Designing a minibinder against a UspA domain protein

The starting design was a minibinder of 69 residues that laid two helices against a UspA domain protein from Desulfovibrionaceae. All structures and binding effects described here came from computer predictions and should not be taken for experimental findings.

Target sequence: MITVMEQSTPTMVAVRATDKLTDADYRDVWIPALEKAIGDGGKADALLFMDADFKGWEFKAMWDDAKFGLAHRKDFRRLAVVGGPDWVRWGVRLGELLMDCEVKLYPPEKLDQALEWIVA

Starting binder sequence: NEPFDFITVELRAALALDLTDDELDDIEDAIDEIEEMLMEHYPSRRGRRRVRRFIRRLRRMLRRKRAQQ

Here is the predicted structure of the unmutated complex.
Amino acid sequence: MITVMEQSTPTMVAVRATDKLTDADYRDVWIPALEKAIGDGGKADALLFMDADFKGWEFKAMWDDAKFGLAHRKDFRRLAVVGGPDWVRWGVRLGELLMDCEVKLYPPEKLDQALEWIVA
Amino acid sequence: NEPFDFITVELRAALALDLTDDELDDIEDAIDEIEEMLMEHYPSRRGRRRVRRFIRRLRRMLRRKRAQQ
């Protein structure tokens, strides 16, 4: 499940990810919020908080994520990835090469630091 | 295997771009870093064999990309 966090602004989307993320989570929540923040040629900021009960992605959602990143690789200023299992960091290494923006990884206990950085 | 699937999806997306030689070298370095981290995470003899097979697959994807460009 993807839930938009109250810290979000018109140009920064912060979401909490819980359980297994699905195609519907991307189609109905994540992608619409990101597209709105990008708008007509602005650069958006995004924060993904993988909470303690995060259980990964279904395979279709992995492709939804990658395809959106590829299509919008120049439409972001900063991406923060907070928490999640260690193996997420391994894929994010490759995602950093895909995206034309600053990417930072934070452990879950540093969520507040990530929220400060993403708007700085 | 979800970690291998995630890494594979991210690599395929990055390789969809038109990449410079420096960017292809950066991807090769990232695959080397991923190999080190996977070997630490799966340290058993069976785990290391799985990691070696997986990394060979990623390196083949990169080699095919270099040949196309």

The site was largely helical and hydrophobic. The binder's first helix ran along target F59, M62, W63 and W87, with binder F6 nestled among several nonpolar side chains. Its second helix covered target W90, L94 and L97, and binder E33 formed a salt bridge with target R93. Each trial made one or more swaps in the best design so far, called the template, and was judged against it.

In trial 1, the binder carrying A13V was predicted to underperform the template. Binder A13, in the first helix, had only grazed target A66, L70 and L98, whereas valine rested against all of them and reached W63. The contacts did not explain the loss, but they showed that touching more of the target need not help.

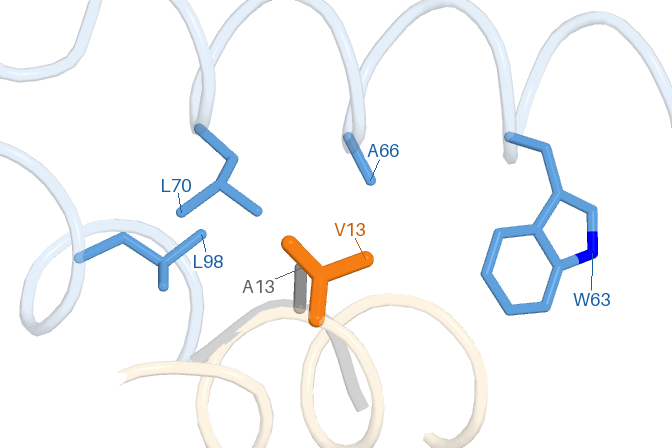
A13V beside target W63, A66, L70 and L98, with the old side chain gray, the new one orange and target residues blue. The close-ups each come from a single predicted structure, whose polar contacts are dashed; the text goes by what most predictions agree on, which may be fewer bonds.

In trial 2, the P3A variant was expected to keep the template's affinity. Binder P3, near the start of the first helix, lay against target W87 and W90, and alanine retained only W87. The proline's contact with W90 therefore seemed to contribute little.

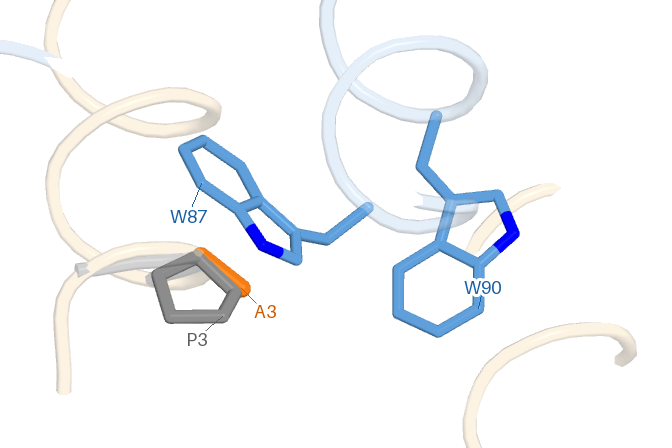
P3A beside target W87 and W90.

Trial 3 combined E10I/R12T/A13V, and the model had it binding more tightly. Binder E10 had sat against target G91 and L94, close to the like charge of target D65. Isoleucine kept the packing without the charge, plausibly a better fit for this greasy patch. Binder T12 touched target W63 as arginine had, and V13 met target W63, A66, K67 and L70. Elsewhere, binder E23 gained a salt bridge to target R73, while binder E2 lost one to target K20.

Since A13V alone had fared worse, either the other swaps outweighed it or they changed how it fitted. No single swap could take the credit, and all three entered the new template.

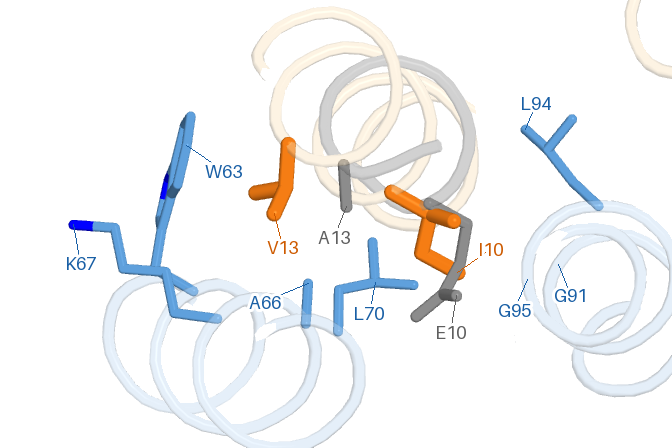
E10I and A13V among target W63, A66, K67, L70, G91, L94 and G95.

In trial 4, the binder with D26N matched the template in predicted binding. Binder D26, in the second helix, leaned on target L97, and asparagine did the same. The two side chains have nearly the same shape, so the charge apparently mattered little here.

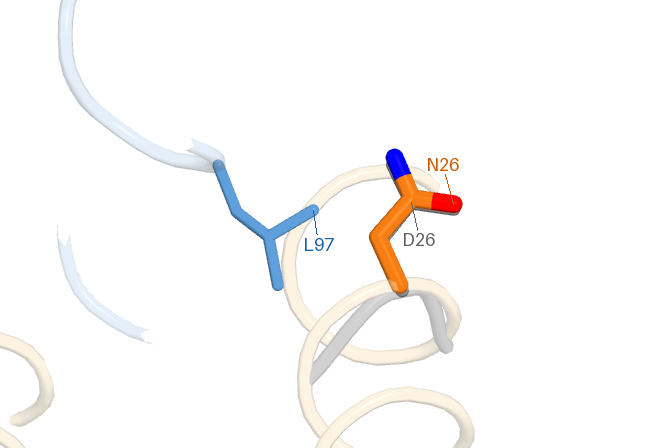
D26N beside target L97.

In trial 5, I7V left the computed affinity about where it was. Binder I7, in the first helix, rested on target W90. Valine, also branched but one carbon smaller, still reached the ring, which suggested that the extra carbon was dispensable.

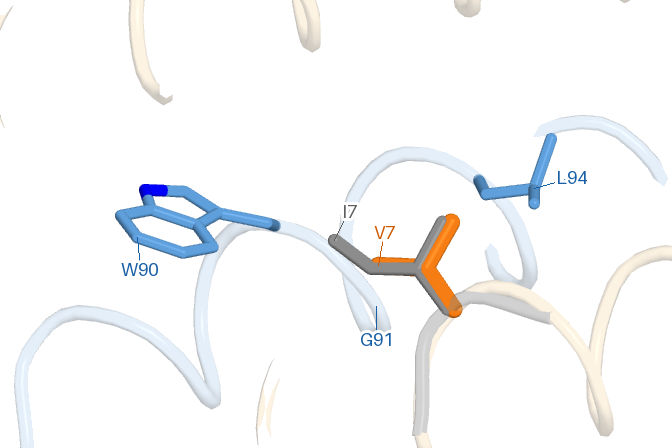
I7V near target W90, G91 and L94.

For I27Q, in trial 6, the prediction was far looser binding. In the template, binder I27 in the second helix lay against target L94. With glutamine, the model could not place the binder reliably, so no new contacts could be read. A polar amide was probably a poor substitute for hydrocarbon beside this leucine-rich surface.

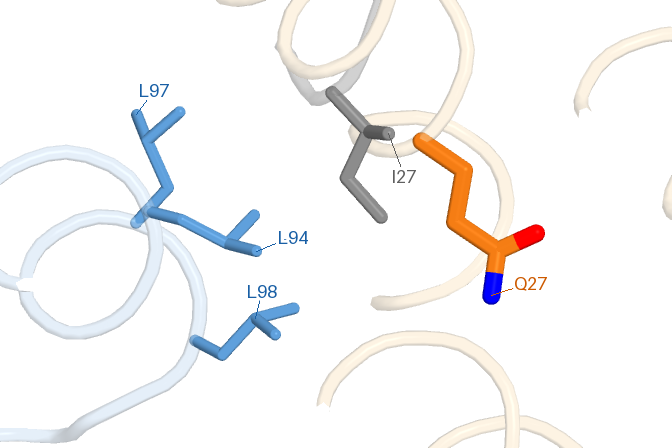
I27Q near target L94, L97 and L98.

In trial 7, the binder bearing F6N fell far short of the template in modelled binding. The ring of binder F6 had fitted among target W57, M62, W87, V88 and G91. Asparagine reached only M62 and W87, and binder D26 also came away from target L97. The small polar side chain likely left this hydrophobic hollow underfilled.

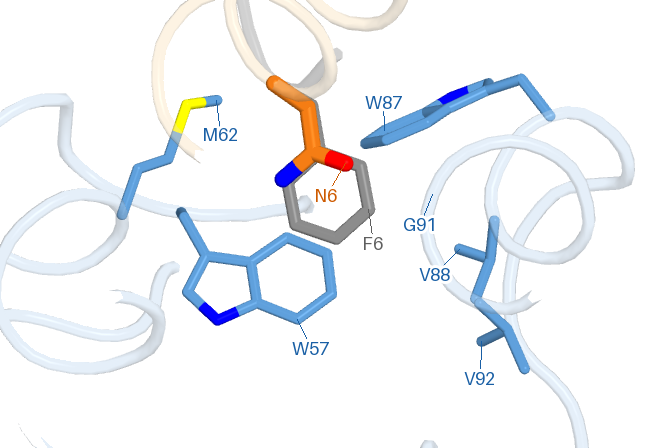
F6N among target W57, M62, W87, V88, G91 and V92.

In trial 8, the I10L/E33S/M37L variant was predicted to lose affinity. Leucine at binder position 10 kept target G91 but traded L94 for A66. In the second helix, serine gave up binder E33's salt bridge to target R93 and found no lasting partner, while binder L37 lay on target W90 as methionine had. The broken ion pair and the shifted packing were both plausible causes, and the trial could not separate them.

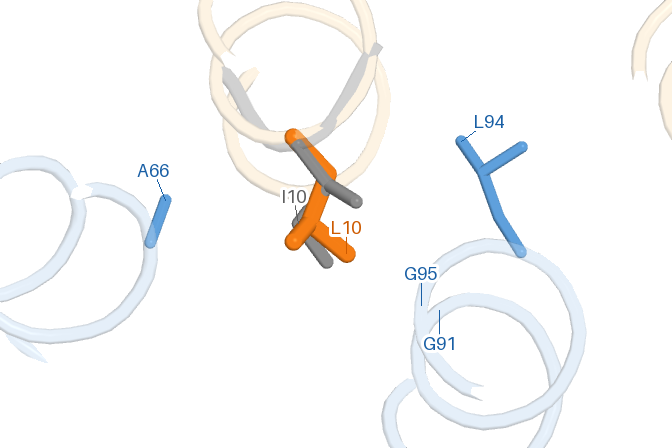
I10L near target A66, G91, L94 and G95.

With M37D, in trial 9, binding was computed to be tighter. Binder M37 had simply rested on target W90. Aspartate kept that contact, added a hydrogen bond to the tryptophan and formed a salt bridge with target R89. An acid probably suited this spot because an arginine and an indole NH both offered it partners. Nearby packing shifted too, bringing binder A14 and I27 onto target L98. This design became the template.

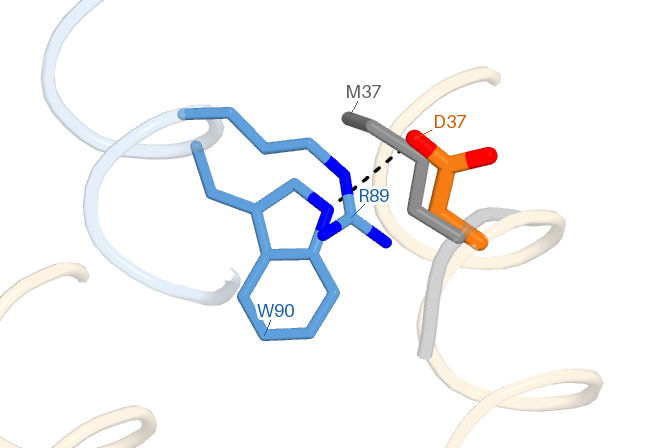
M37D beside target R89 and W90.

In trial 10, the binder carrying D26V underperformed the template in the prediction. Valine touched target L97 just as binder D26 had, while binder A14 lost target L98 and other small contacts appeared. These changes gave no clear explanation. Since asparagine had been tolerated, the position may have preferred a polar side chain, or disliked valine's branching close to the helix backbone.

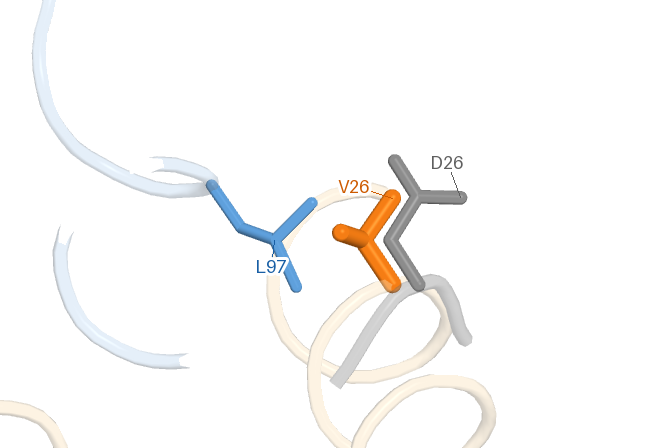
D26V beside target L97.

In trial 11, the A14M variant was expected to hold the template's affinity. Binder A14, in the first helix, touched only target L98, whereas methionine spread across L70, L94, L97 and L98. However, binder I10 lost target L94, binder P3 lost target W90, and the bridge from binder E23 to target R73 opened. Gains and losses may have cancelled, and the template kept alanine.

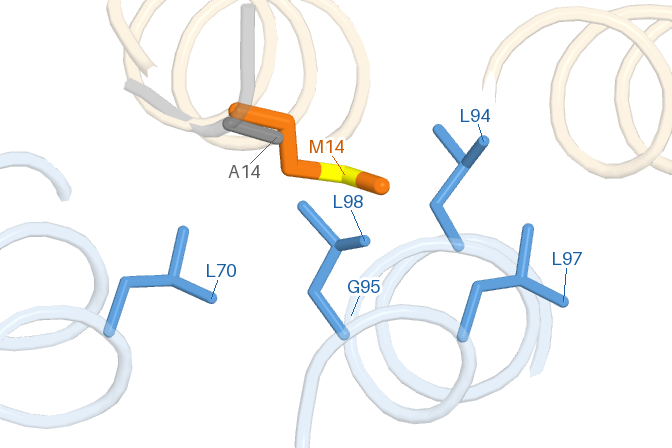
A14M among target L70, L94, G95, L97 and L98.

Trial 12 applied D26N to the template that now contained D37, and predicted binding was again about the same. Either residue at binder position 26 leaned on target L97, supporting the inference that this contact did not need a charge.

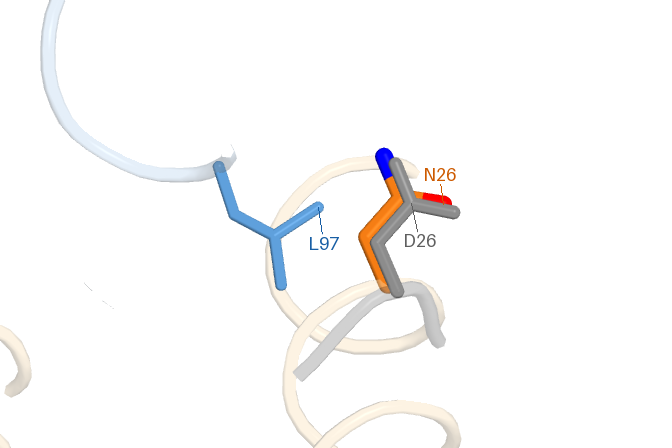
D26N next to target L97.

In trial 13, the binder with E2T/F6Y/D37V was modelled as far inferior to the template. Binder E2 had made a hydrogen bond to the backbone of target W57 and lain against M62 and W87. The shorter threonine only brushed W87, although binder N1 took over the backbone bond. Tyrosine kept the neighbors of binder F6 and added target V88, but brought a hydroxyl into a mostly nonpolar hollow. Binder V37 still touched target W90, without the hydrogen bond or the bridge to R89. Losing those polar links probably hurt, though no swap's share was isolated.

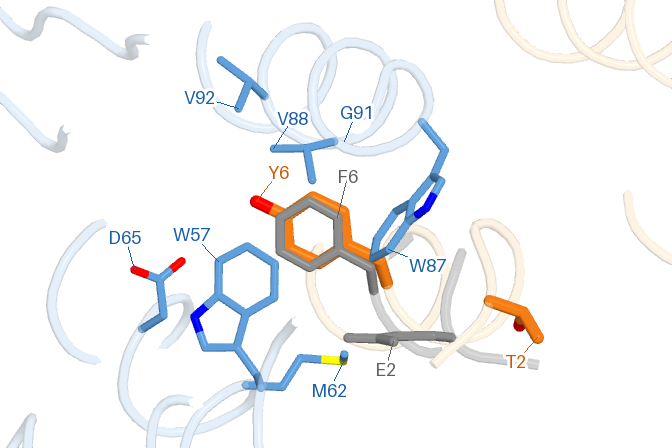
F6Y and E2T near target W57, M62, D65, W87, V88, G91 and V92.

In trial 14, P3I/I10L/E23Y lowered the predicted affinity. Binder I3 kept proline's contacts with target W87 and W90, and binder L10 kept isoleucine's with target G91 and L94. Tyrosine at binder position 23 exchanged the salt bridge to target R73 for packing on L97 and a hydrogen bond to its backbone. Binder V9 also slipped off target F59. Both variants containing I10L had now fared worse, which hinted at a preference for isoleucine, but each had carried other swaps.

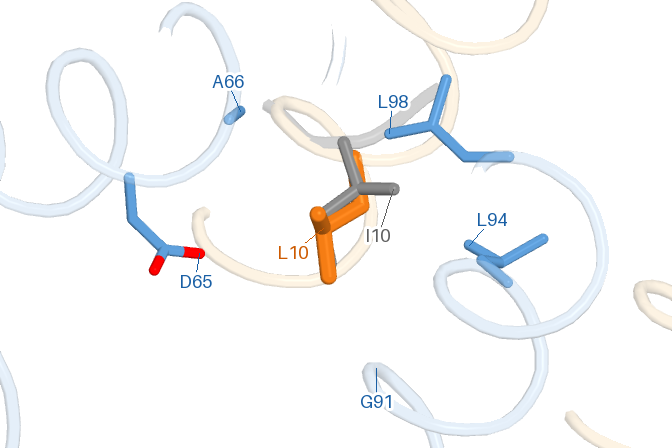
I10L near target D65, A66, G91, L94 and L98.

For H41F, in trial 15, the model had the binder holding on much like the template. Binder H41, at the end of the second helix, lay on target W90, and so did phenylalanine. Either flat ring seemed to serve, with no evident reward for greater hydrophobicity.

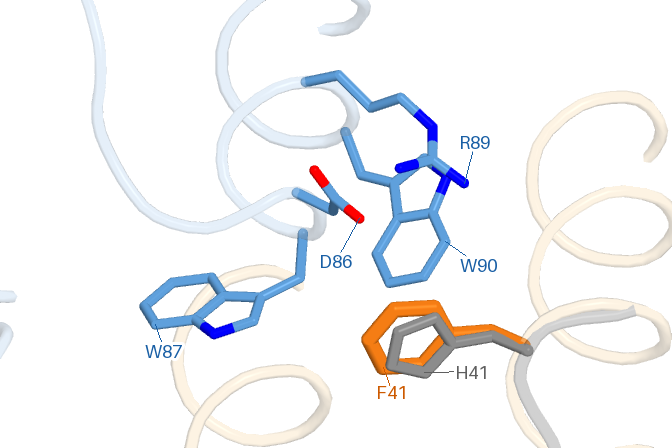
H41F near target D86, W87, R89 and W90.

In trial 16, the binder bearing D5I was predicted to trail the template by a wide margin. Isoleucine touched target F59 and M62, as binder D5 had. Elsewhere, binder V9, A14 and D26 lost target F59, L98 and L97 respectively, while other contacts formed. The local contacts did not account for so large a drop. Aspartate near the start of a helix often stabilizes it, so the swap may have disturbed how the first helix sat.

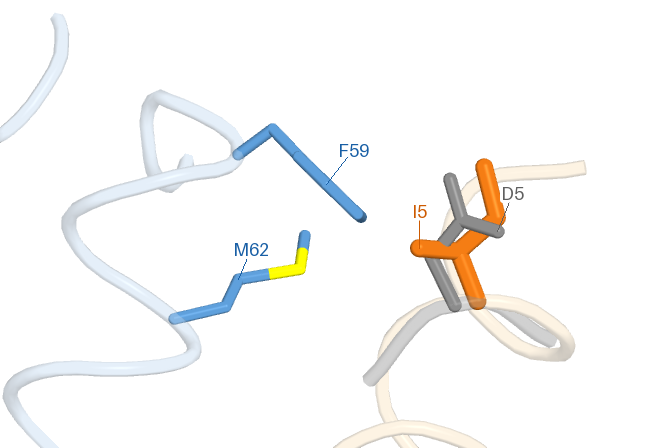
D5I beside target F59 and M62.

In trial 17, the L38M variant gained affinity in the prediction. Binder position 38, in the second helix, rested on target W90 with either residue. Binder Y42, in the following loop, now joined it there. Binder F6 and I10 left target G91, and F6 came to touch target D65. The flexible methionine may have let the binder settle more closely around the tryptophan, and the swap was kept.

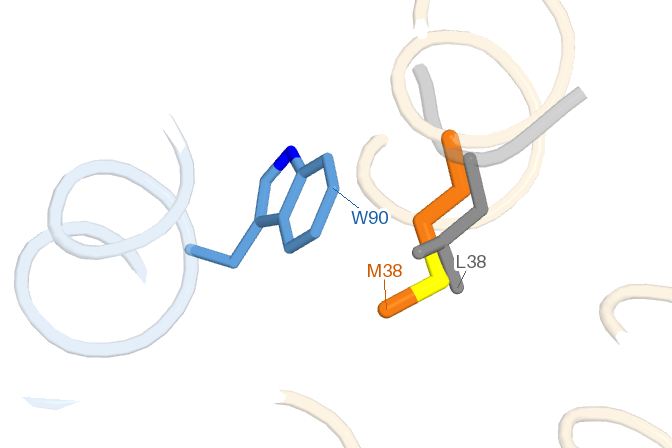
L38M beside target W90.

That design, carrying E10I/R12T/A13V/M37D/L38M, was the best overall. It was predicted to bind far better than the starting design, with a confidently modelled interface.

Final binder sequence: NEPFDFITVILTVALALDLTDDELDDIEDAIDEIEEDMMEHYPSRRGRRRVRRFIRRLRRMLRRKRAQQ

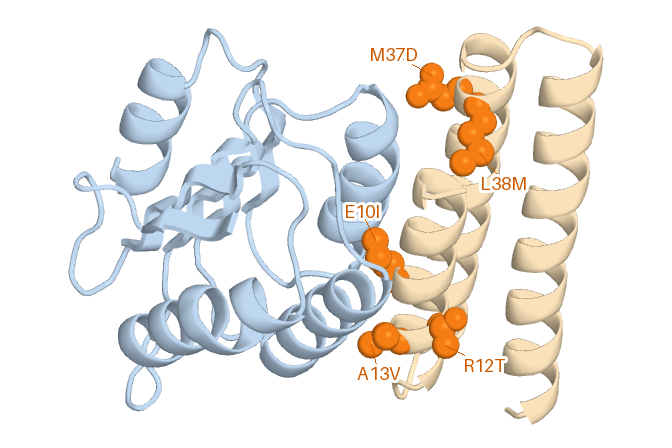
The whole final complex, with the target pale blue, the binder pale orange and side chains that differ from the start as orange spheres.

Taken together, the predictions favored a hydrophobic center with charged partners at its edge. Binder position 6 did well with phenylalanine against target W57, M62 and W87, and position 27 with isoleucine beside the target's leucines. Polar amides at either position were very costly. Isoleucine at binder position 10, facing target L94, was favored as part of a set with T12 and V13. Around target W90, the preferred binder residues were methionine at 38 and aspartate at 37, which also paired with target R89. Binder E2, bonded to the backbone of target W57, and E33, paired with target R93, seemed worth keeping, although neither was tested alone.

Binder positions 3, 7, 14 and 41 tolerated the replacements tried, and position 26 accepted aspartate or asparagine. The predictions argued against adding hydrophobic side chains merely because the target surface was greasy: isoleucine at binder position 5, valine at 26 and valine at 13 on its own all weakened computed binding.